Scientist: An arginine on one of the target's strands is ringed by antibody side chains. The target is a LysR family transcriptional regulator from Pseudomonas sp. v388, and the binder is an antibody Fv.

Target: MSTVSVGGSESRQMPTFLKRVDLAKLIVFMTVFRERNVSTAALRLGVTQPAVSNCLRDLRHDFADDLFLRMQGMMKPTPKAEAIAAALLPGLEILSHAVMSFASPMWCQTLEIPCMERHGVR

Starting Fv: VH: QVQLQQPGAELVMPGASVKLSCKASGYTFTRYYMHWVKQRPGEGLEWIGEIHPGYEETNDNQKFKGKATLTVDKSSSTAYMQLSSLTSEDSAVYYCARADPDNYLGNSMEYWGQGTSVTVSS VL: DIQMTQSPSSLSASLGGKVTITCKASQDINGQLAWYQHKPGKGPRLLIHYASNLQPGIPSRFSGSGSGRDYSFSISNLEPVDIATYYCLQDYSDTTFGAGTKLELK

Modelled complex:
């Protein structure tokens, strides 16, 4: 390994990479991908349309792709956006499942995701 | 610097076709929507359609179906609009305009050509 | 198809005055409306996008507002350079210009 010190390049790369393309941006992306509409995605997320648009602008830059093309009031995913969504969905499902194992039932309803009992008996 | 260069004038015969050009410079041609807009003498602006040069996908005003065809040449960074079966109703100024790719809140035609004046005469 | 009703078709106003132009959409367009200035012999100029967001370099005496179906555009402290035709544009589900408003000085 080029570094011999503890906490080398792996530690630095992971936080920097995840900080740039954070989970909130990926959730916005997946919501627009599902809804095909910025205004509907904003309503689902409880944010404004400009907030969604700014997030997509950042992602467009980060992925060097348009991600969504306009189609008469709807958003058509690009081939790259389709590939990104396919890669992200399993990871987001794992994260959702892990978090919801310890969440209250009220949280599950608010997020519109399946609820699970707490980790334990049953 | 962003520039959209259009020929100043075209004189054409009724029933003929004409291919109008819009040469783009100063930016990445394939990453920005190109729009076309018509204005007849003494009348308002009328949107014809848009094309994404990278994906070559179009959104067209239904009124111009069969009249206007939008294409691009990526190698020369040039957008084209072909007008077919010309009549006196097609005598107008035709503008090309570039939209902001980072705005998912609707059209932002920031940069405009100076327009090509098409005259259909006997 | 969304229809845009722009009013008035023409205006006369004095230097230093204020004018207001309206556009009404046939259905809710969620703020997806822009305002353009057009002078003869030049390409149109984008002034405002998303109903109220002023483009860089556009003086603050230009303003826009509205939501749903009803949108307004105003110019305060009118200058001779403001003589032009003004258009709204929506592109919520298709793309449609308003009919335009021709501004003249008294």
């Amino acid at each position: 390994m080029s570094t011999v010190s503890v906490g080398g390049s792996e530690s630095r790369q992971m936080p920097t990479f995840l900080k740039r393309v954070d989970l909130a941006k990926l959730i916005v992306f997946m919501t627009v991908f599902r809804e095909r509409n910025v205004s509907t995605a904003a309503l689902r997320l409880g944010v404004t349309q400009p907030a969604v648009s700014n997030c997509l602008r950042d992602l467009r830059h980060d992925f060097a792709d348009d991600l969504f093309l306009r189609m008469q009031g709807m958003m058509k995913p690009t081939p790259k956006a389709e590939a990104i969504a396919a890669a992200l969905l399993p990871g987001l499902e794992i994260l959702s499942h892990a978090v919801m194992s310890f969440a209250s039932p009220m949280w599950c309803q608010t997020l519109e995701i399946p609820c699970m009992e707490r980790h334990g008996v049953r | 610097q962003v520039q959209l260069q259009q020929p100043g004038a075209e004189l054409v015969m009724p029933g003929a076709s004409v291919k109008l050009s819009c040469k783009a410079s100063g930016y990445t041609f394939t990453r920005y929507y190109m729009h076309w807009v018509k204005q007849r003498p003494g009348e308002g602006l009328e949107w014809i359609g848009e094309i994404h040069p990278g994906y070559e996908e179009t959104n067209d005003n239904q009124k111009f179906k069969g009249k206007a065809t939008l294409t691009v040449d990526k190698s020369s960074s040039t957008a084209y609009m072909q007008l077919s079966s010309l009549t006196s109703e097609d005598s107008a100024v035709y503008y090309c305009a570039r939209a902001d790719p980072d705005n998912y809140l609707g059209n932002s035609m920031e940069y405009w050509g100076q327009g090509t004046s098409v005259t259909v005469s006997s | 198809d969304i229809q845009m009703t722009q009013s008035p078709s023409s205006l006369s106003a004095s230097l230093g005055g204020k004018v207001t132009i309206t556009c009404k959409a046939s259905q809710d367009i969620n703020g997806q409306l822009a305002w353009y200035q057009h002078k003869p012999g030049k390409g149109p100029r984008l002034l405002i996008h998303y109903a109220s967001n002023l483009q860089p370099g556009i003086p603050s005496r230009f303003s826009g507002s509205g939501s749903g179906r009803d949108y307004s555009f105003s110019i305060s402290n009118l200058e001779p350079v403001d003589i032009a035709t003004y258009y709204c544009l929506q592109d919520y589900s298709d793309t449609t210009f308003g009919a335009g408003t021709k501004l003249e000085l008294k």

Counting sequentially along each chain, that arginine is R70. What lies around it?

Colleague: The target's helices present S53, L56 and R60 to the third heavy-chain loop, while its D65, D66 and L69 meet the first two. Structures and binding outcomes here are all computed predictions, with nothing measured.

Scientist: Heavy-chain Y104 packs against target S53, L56 and M75, and hydrogen-bonds to S53 and the D66 backbone. What does Y104V do?

Colleague: The variant is expected to be a much weaker binder, so the start remains our reference, the best design so far. No reliable pose emerges. Valine probably cannot span the tyrosine's site, and it lacks the hydroxyl.

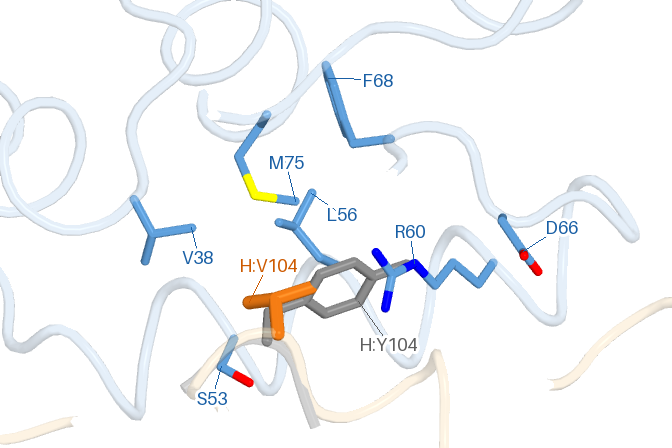
Heavy-chain Y104V near target S53, L56 and M75, with the old side chain gray, the new one orange and target residues blue. These views use one predicted model apiece and draw its polar contacts as dashes; only those that persist from model to model count as bonds in the text.

Scientist: What about heavy-chain R31F, Y104I and N107D together? Besides the tyrosine's contacts, R31 forms a salt bridge with target D66, and N107 hydrogen-bonds to target R70.

Colleague: Again we expect a far weaker binder, with no dependable pose. Losing the tyrosine could be enough, but the three effects cannot be separated.

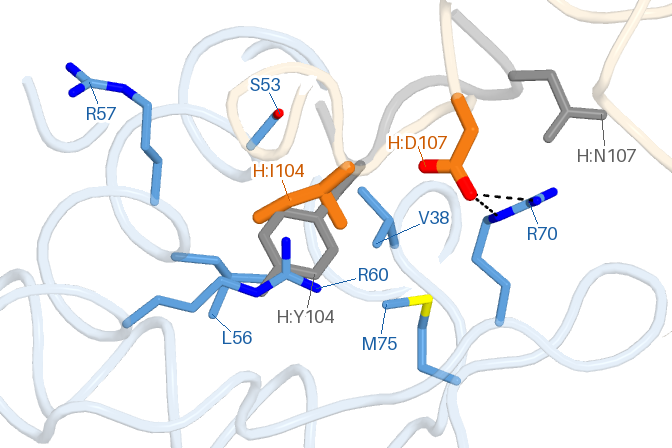
Heavy-chain Y104I and N107D near target S53, L56 and R70.

Scientist: Heavy-chain Y33 lies against target R70 and hydrogen-bonds to its backbone. How does Y33D fare?

Colleague: It is expected to be a weaker binder. The aspartate makes no lasting contact, and heavy-chain E50 and N59 lose R70, although light-chain D91 gains a bond to it. Opposite charge apparently cannot replace the ring's reach.

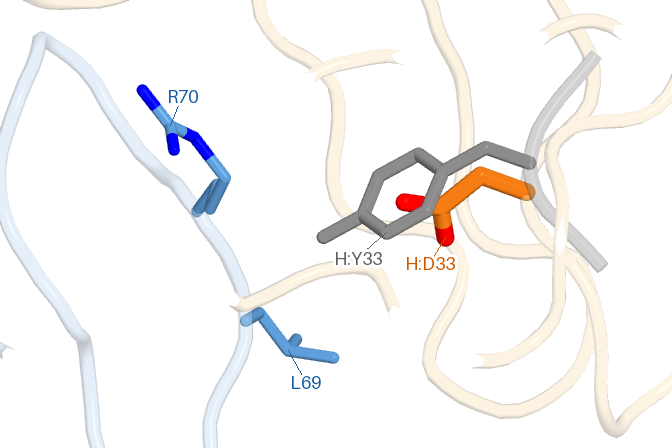
Heavy-chain Y33D beside target L69 and R70.

Scientist: Take heavy-chain E57V and G106D with light-chain Y92S. E57 forms a salt bridge with target K76, G106 has no steady contact, and Y92 grazes target S39 and G73.

Colleague: This is expected to be a stronger binder and becomes the reference, carrying all three forward. The valine brushes target L69, the aspartate R70 and the serine G73. Heavy-chain N107 and light-chain D91 gain contacts with R70, and light-chain Y50 with target Q49. Better seating around R70 may help, but no single mutation can take the credit.

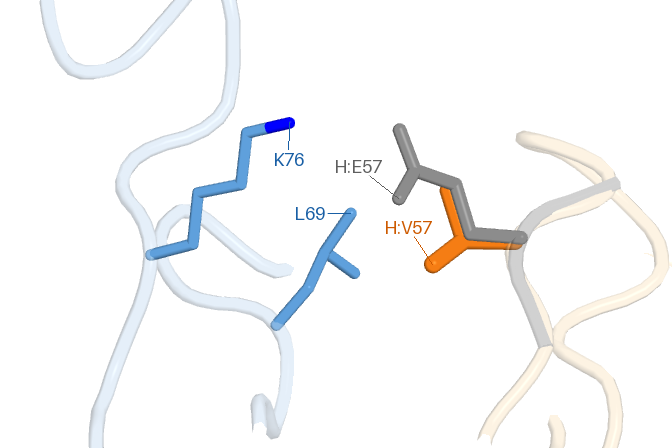
Heavy-chain E57V near target L69 and K76.

Scientist: Light-chain N30 now only skims target S39 and Q49. And with N30K?

Colleague: Predicted binding is about the same, and the reference stays. Lysine skims the same residues, suggesting that its charge finds little use there.

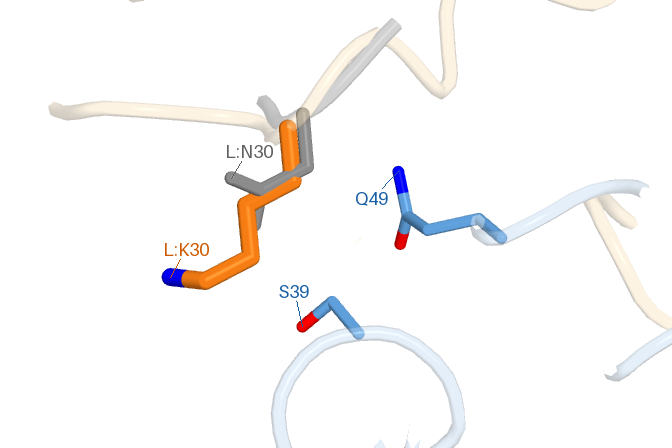
Light-chain N30K near target S39 and Q49.

Scientist: Heavy-chain P101 rests on target R60. What happens with P101T?

Colleague: We expect a stronger binder, so threonine joins the reference. It touches target R60 and D66 only lightly, and heavy-chain D102 stops packing on target H61. Those contacts do not explain the gain; removing proline's backbone constraint may let the loop settle better.

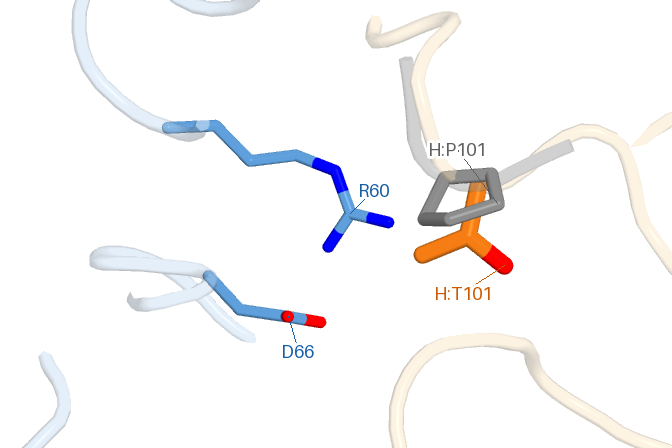
Heavy-chain P101T near target R60 and D66.

Scientist: Heavy-chain S108 has no steady hold on the target. Does S108A matter?

Colleague: Expected binding is essentially unchanged, so it is not kept. Alanine also stays clear, though heavy-chain Y33 and E50 regain contacts with target R70. The hydroxyl seems dispensable.

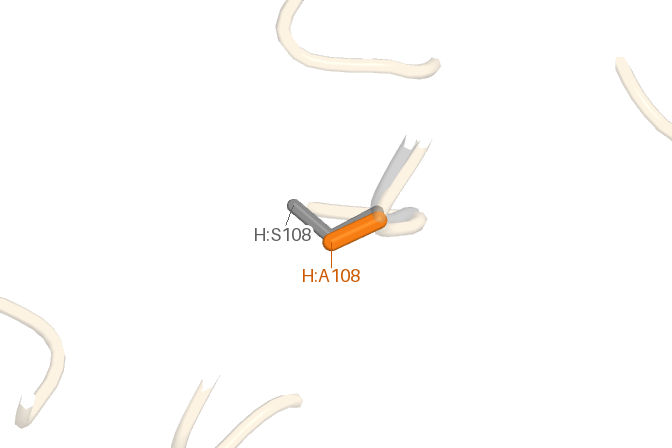
Heavy-chain S108A, with no target residue close enough to draw.

Scientist: And heavy-chain E110D, at another position without a steady contact?

Colleague: It should bind about as well as the reference, which stands. The shorter acid keeps the charge and likewise stays off the target.

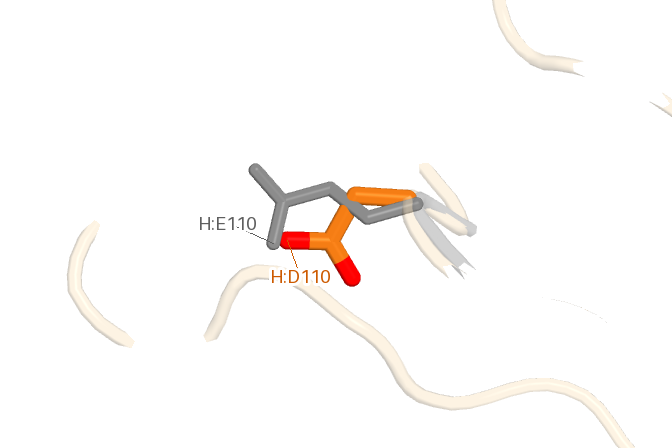
Heavy-chain E110D, with no target residue near enough to show.

Scientist: Heavy-chain Y33 still hydrogen-bonds to the backbone of target R70. What of Y33N?

Colleague: A much weaker binder is expected. Asparagine hardly reaches R70. Heavy-chain Y104 gains a bond there, but heavy-chain N59 loses its own, and heavy-chain H52 stops packing on target D66. As with aspartate, the side chain is probably too short.

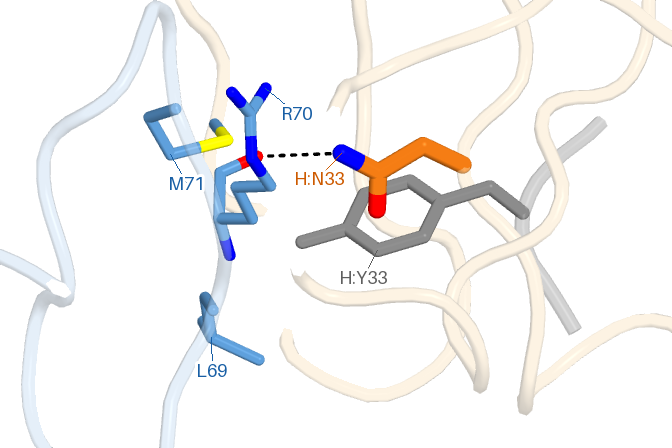
Heavy-chain Y33N beside target L69, R70 and M71.

Scientist: Heavy-chain T101 just brushes target R60 and D66. How about T101F?

Colleague: That variant is expected to be a far weaker binder. The ring packs on R60, but heavy-chain R31 loses its bond to that arginine, and heavy-chain H52 and Y104 lose some packing. Since proline and threonine both do better, bulk probably displaces the neighbors.

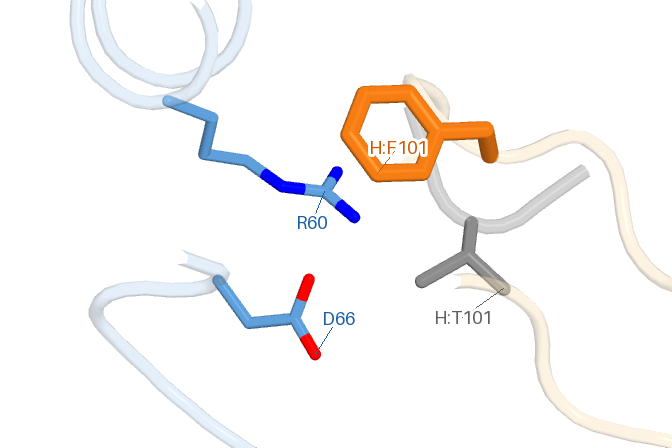
Heavy-chain T101F near target R60 and D66.

Scientist: Suppose we combine heavy-chain P53V and S108A with light-chain D94N. None of the old residues steadily touches the target.

Colleague: The prediction is a weaker binder. The new residues make no steady contact either, leaving the loss unexplained. S108A is neutral alone, so suspicion falls on the other two or the combination.

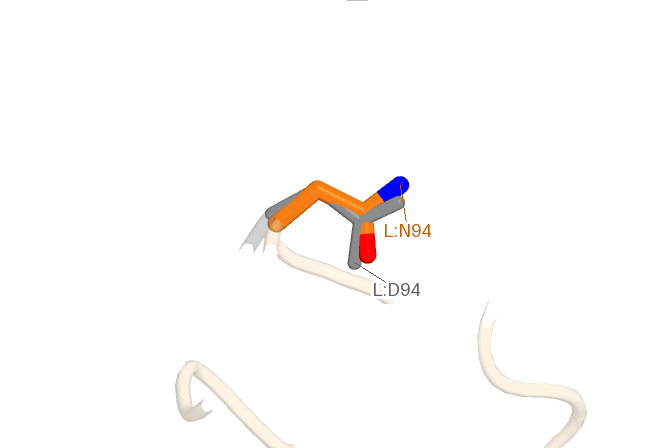
Light-chain D94N, with no target residue within drawing range.

Scientist: Heavy-chain N107 packs against target R70. What follows from N107P?

Colleague: Expect a much weaker binder. Proline loses that contact, and heavy-chain Y104 stops packing on target S53, despite gains from heavy-chain E50 and L105. Proline likely distorts the loop here.

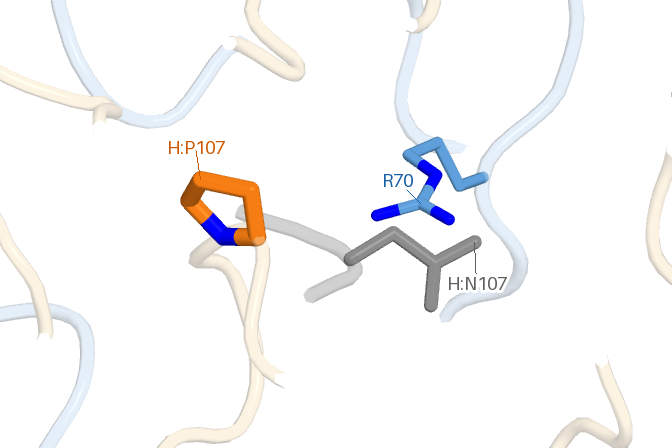
Heavy-chain N107P beside target R70.

Scientist: Heavy-chain N103 makes only a glancing contact with target S53. And N103G?

Colleague: It too is expected to be a far weaker binder. Glycine has no steady contact, heavy-chain Y104 loses packing on target S53 and R57, and heavy-chain R31 loses its bond to target R60. The asparagine may hold the loop in shape.

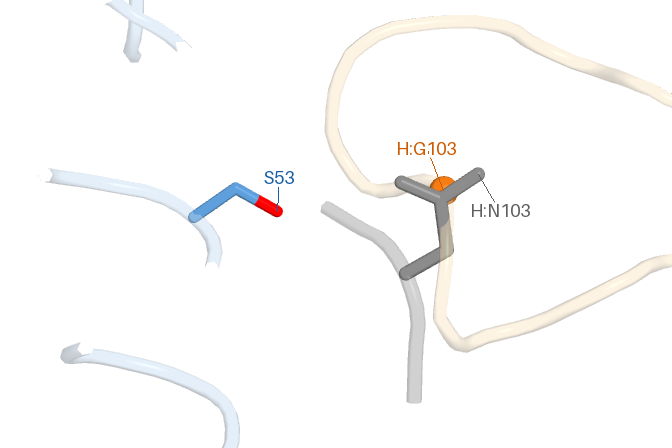
Heavy-chain N103G near target S53.

Scientist: Consider heavy-chain G54N and S108A with light-chain N30H. Only N30 touches the target, lightly, at S39 and Q49.

Colleague: Together they are expected to make a much weaker binder. The histidine packs on S39 and the other two stay clear, while heavy-chain H52 and Y104 lose packing. Replacing glycine might strain the second heavy-chain loop, but that mutation is not isolated.

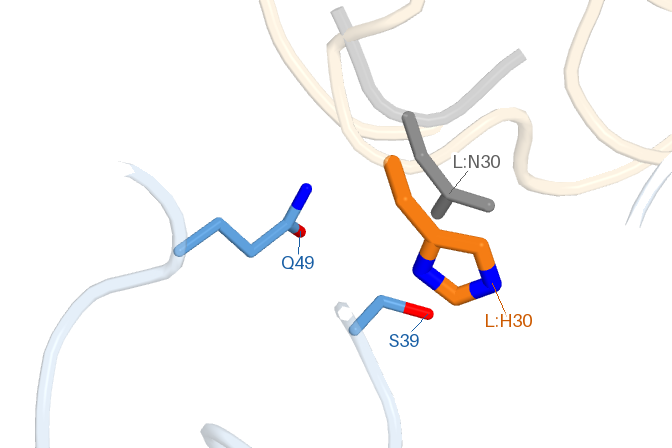
Light-chain N30H near target S39 and Q49.

Scientist: Back at heavy-chain N103, which grazes target S53, what does N103H give?

Colleague: A weaker binder is expected. Histidine packs on target D66 and R70 and bonds to the F68 backbone. However, heavy-chain D102 loses its salt bridge to target R60, and heavy-chain Y104 its bond to S53. Like glycine, it seems to disturb the loop's fit.

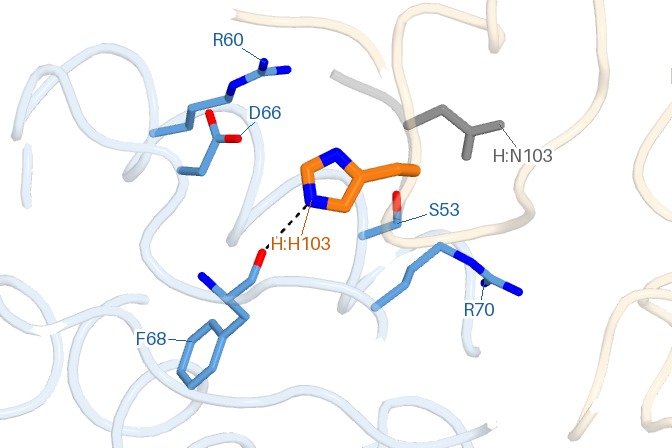
Heavy-chain N103H among target S53, D66, F68 and R70.

Scientist: What about heavy-chain E110D with light-chain N30H and D94N? N30 skims target S39 and Q49, and the others have no steady contact.

Colleague: This is expected to be a weaker binder. The histidine packs on S39 and bonds to Q49, the asparagine brushes target R70 and Q72, and the aspartate stays clear. These contacts do not account for the loss. E110D is neutral alone, and neither light-chain mutation appears by itself.

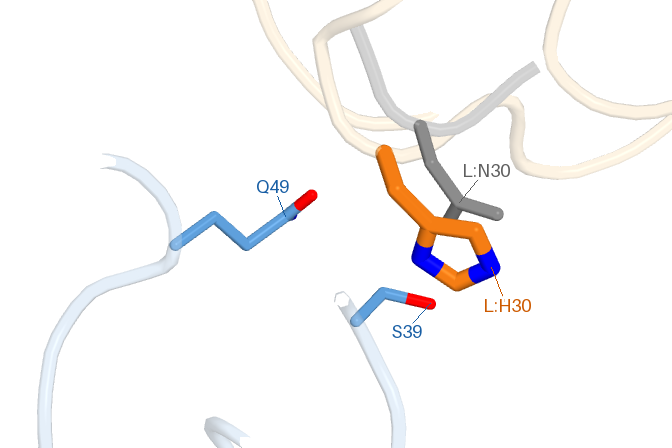
Light-chain N30H beside target S39 and Q49.

Scientist: Which design comes out best overall?

Colleague: The one carrying heavy-chain E57V, P101T and G106D with light-chain Y92S. It is expected to be a much stronger binder than the start, with moderate confidence in the modelled interface.

Final Fv: VH: QVQLQQPGAELVMPGASVKLSCKASGYTFTRYYMHWVKQRPGEGLEWIGEIHPGYEVTNDNQKFKGKATLTVDKSSSTAYMQLSSLTSEDSAVYYCARADTDNYLDNSMEYWGQGTSVTVSS VL: DIQMTQSPSSLSASLGGKVTITCKASQDINGQLAWYQHKPGKGPRLLIHYASNLQPGIPSRFSGSGSGRDYSFSISNLEPVDIATYYCLQDSSDTTFGAGTKLELK

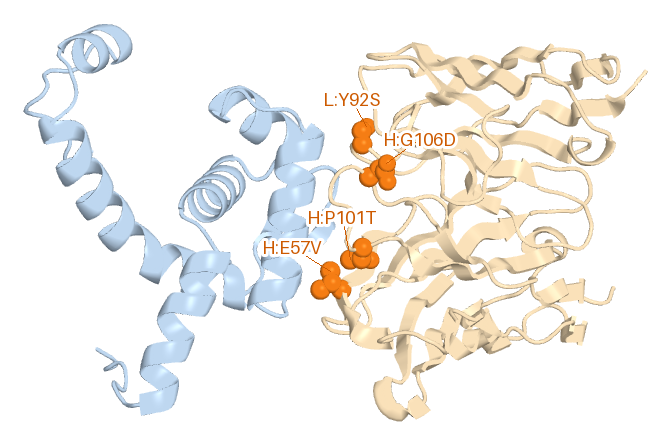
The whole final complex, with the target pale blue, the binder pale orange and side chains that differ from the start as orange spheres.

Scientist: So what does this target want from a binder?

Colleague: The predictions favor tyrosine at heavy-chain 104, lying across target S53, L56 and M75, and another at heavy-chain 33, reaching the R70 backbone. In the heavy chain, they also favor a small residue such as threonine at 101 and asparagines at 103 and 107.

The modelled interface further relies on heavy-chain D102 pairing with target R60, heavy-chain H52 and Y55 bonding to target D66 and D65, and heavy-chain L105 covering target P50, although no variant tests these.

The predictions argue against shortening either key tyrosine, and against phenylalanine at heavy-chain 101, glycine or histidine at 103, and proline at 107. A new contact seems to be worth little if it unseats the third heavy-chain loop.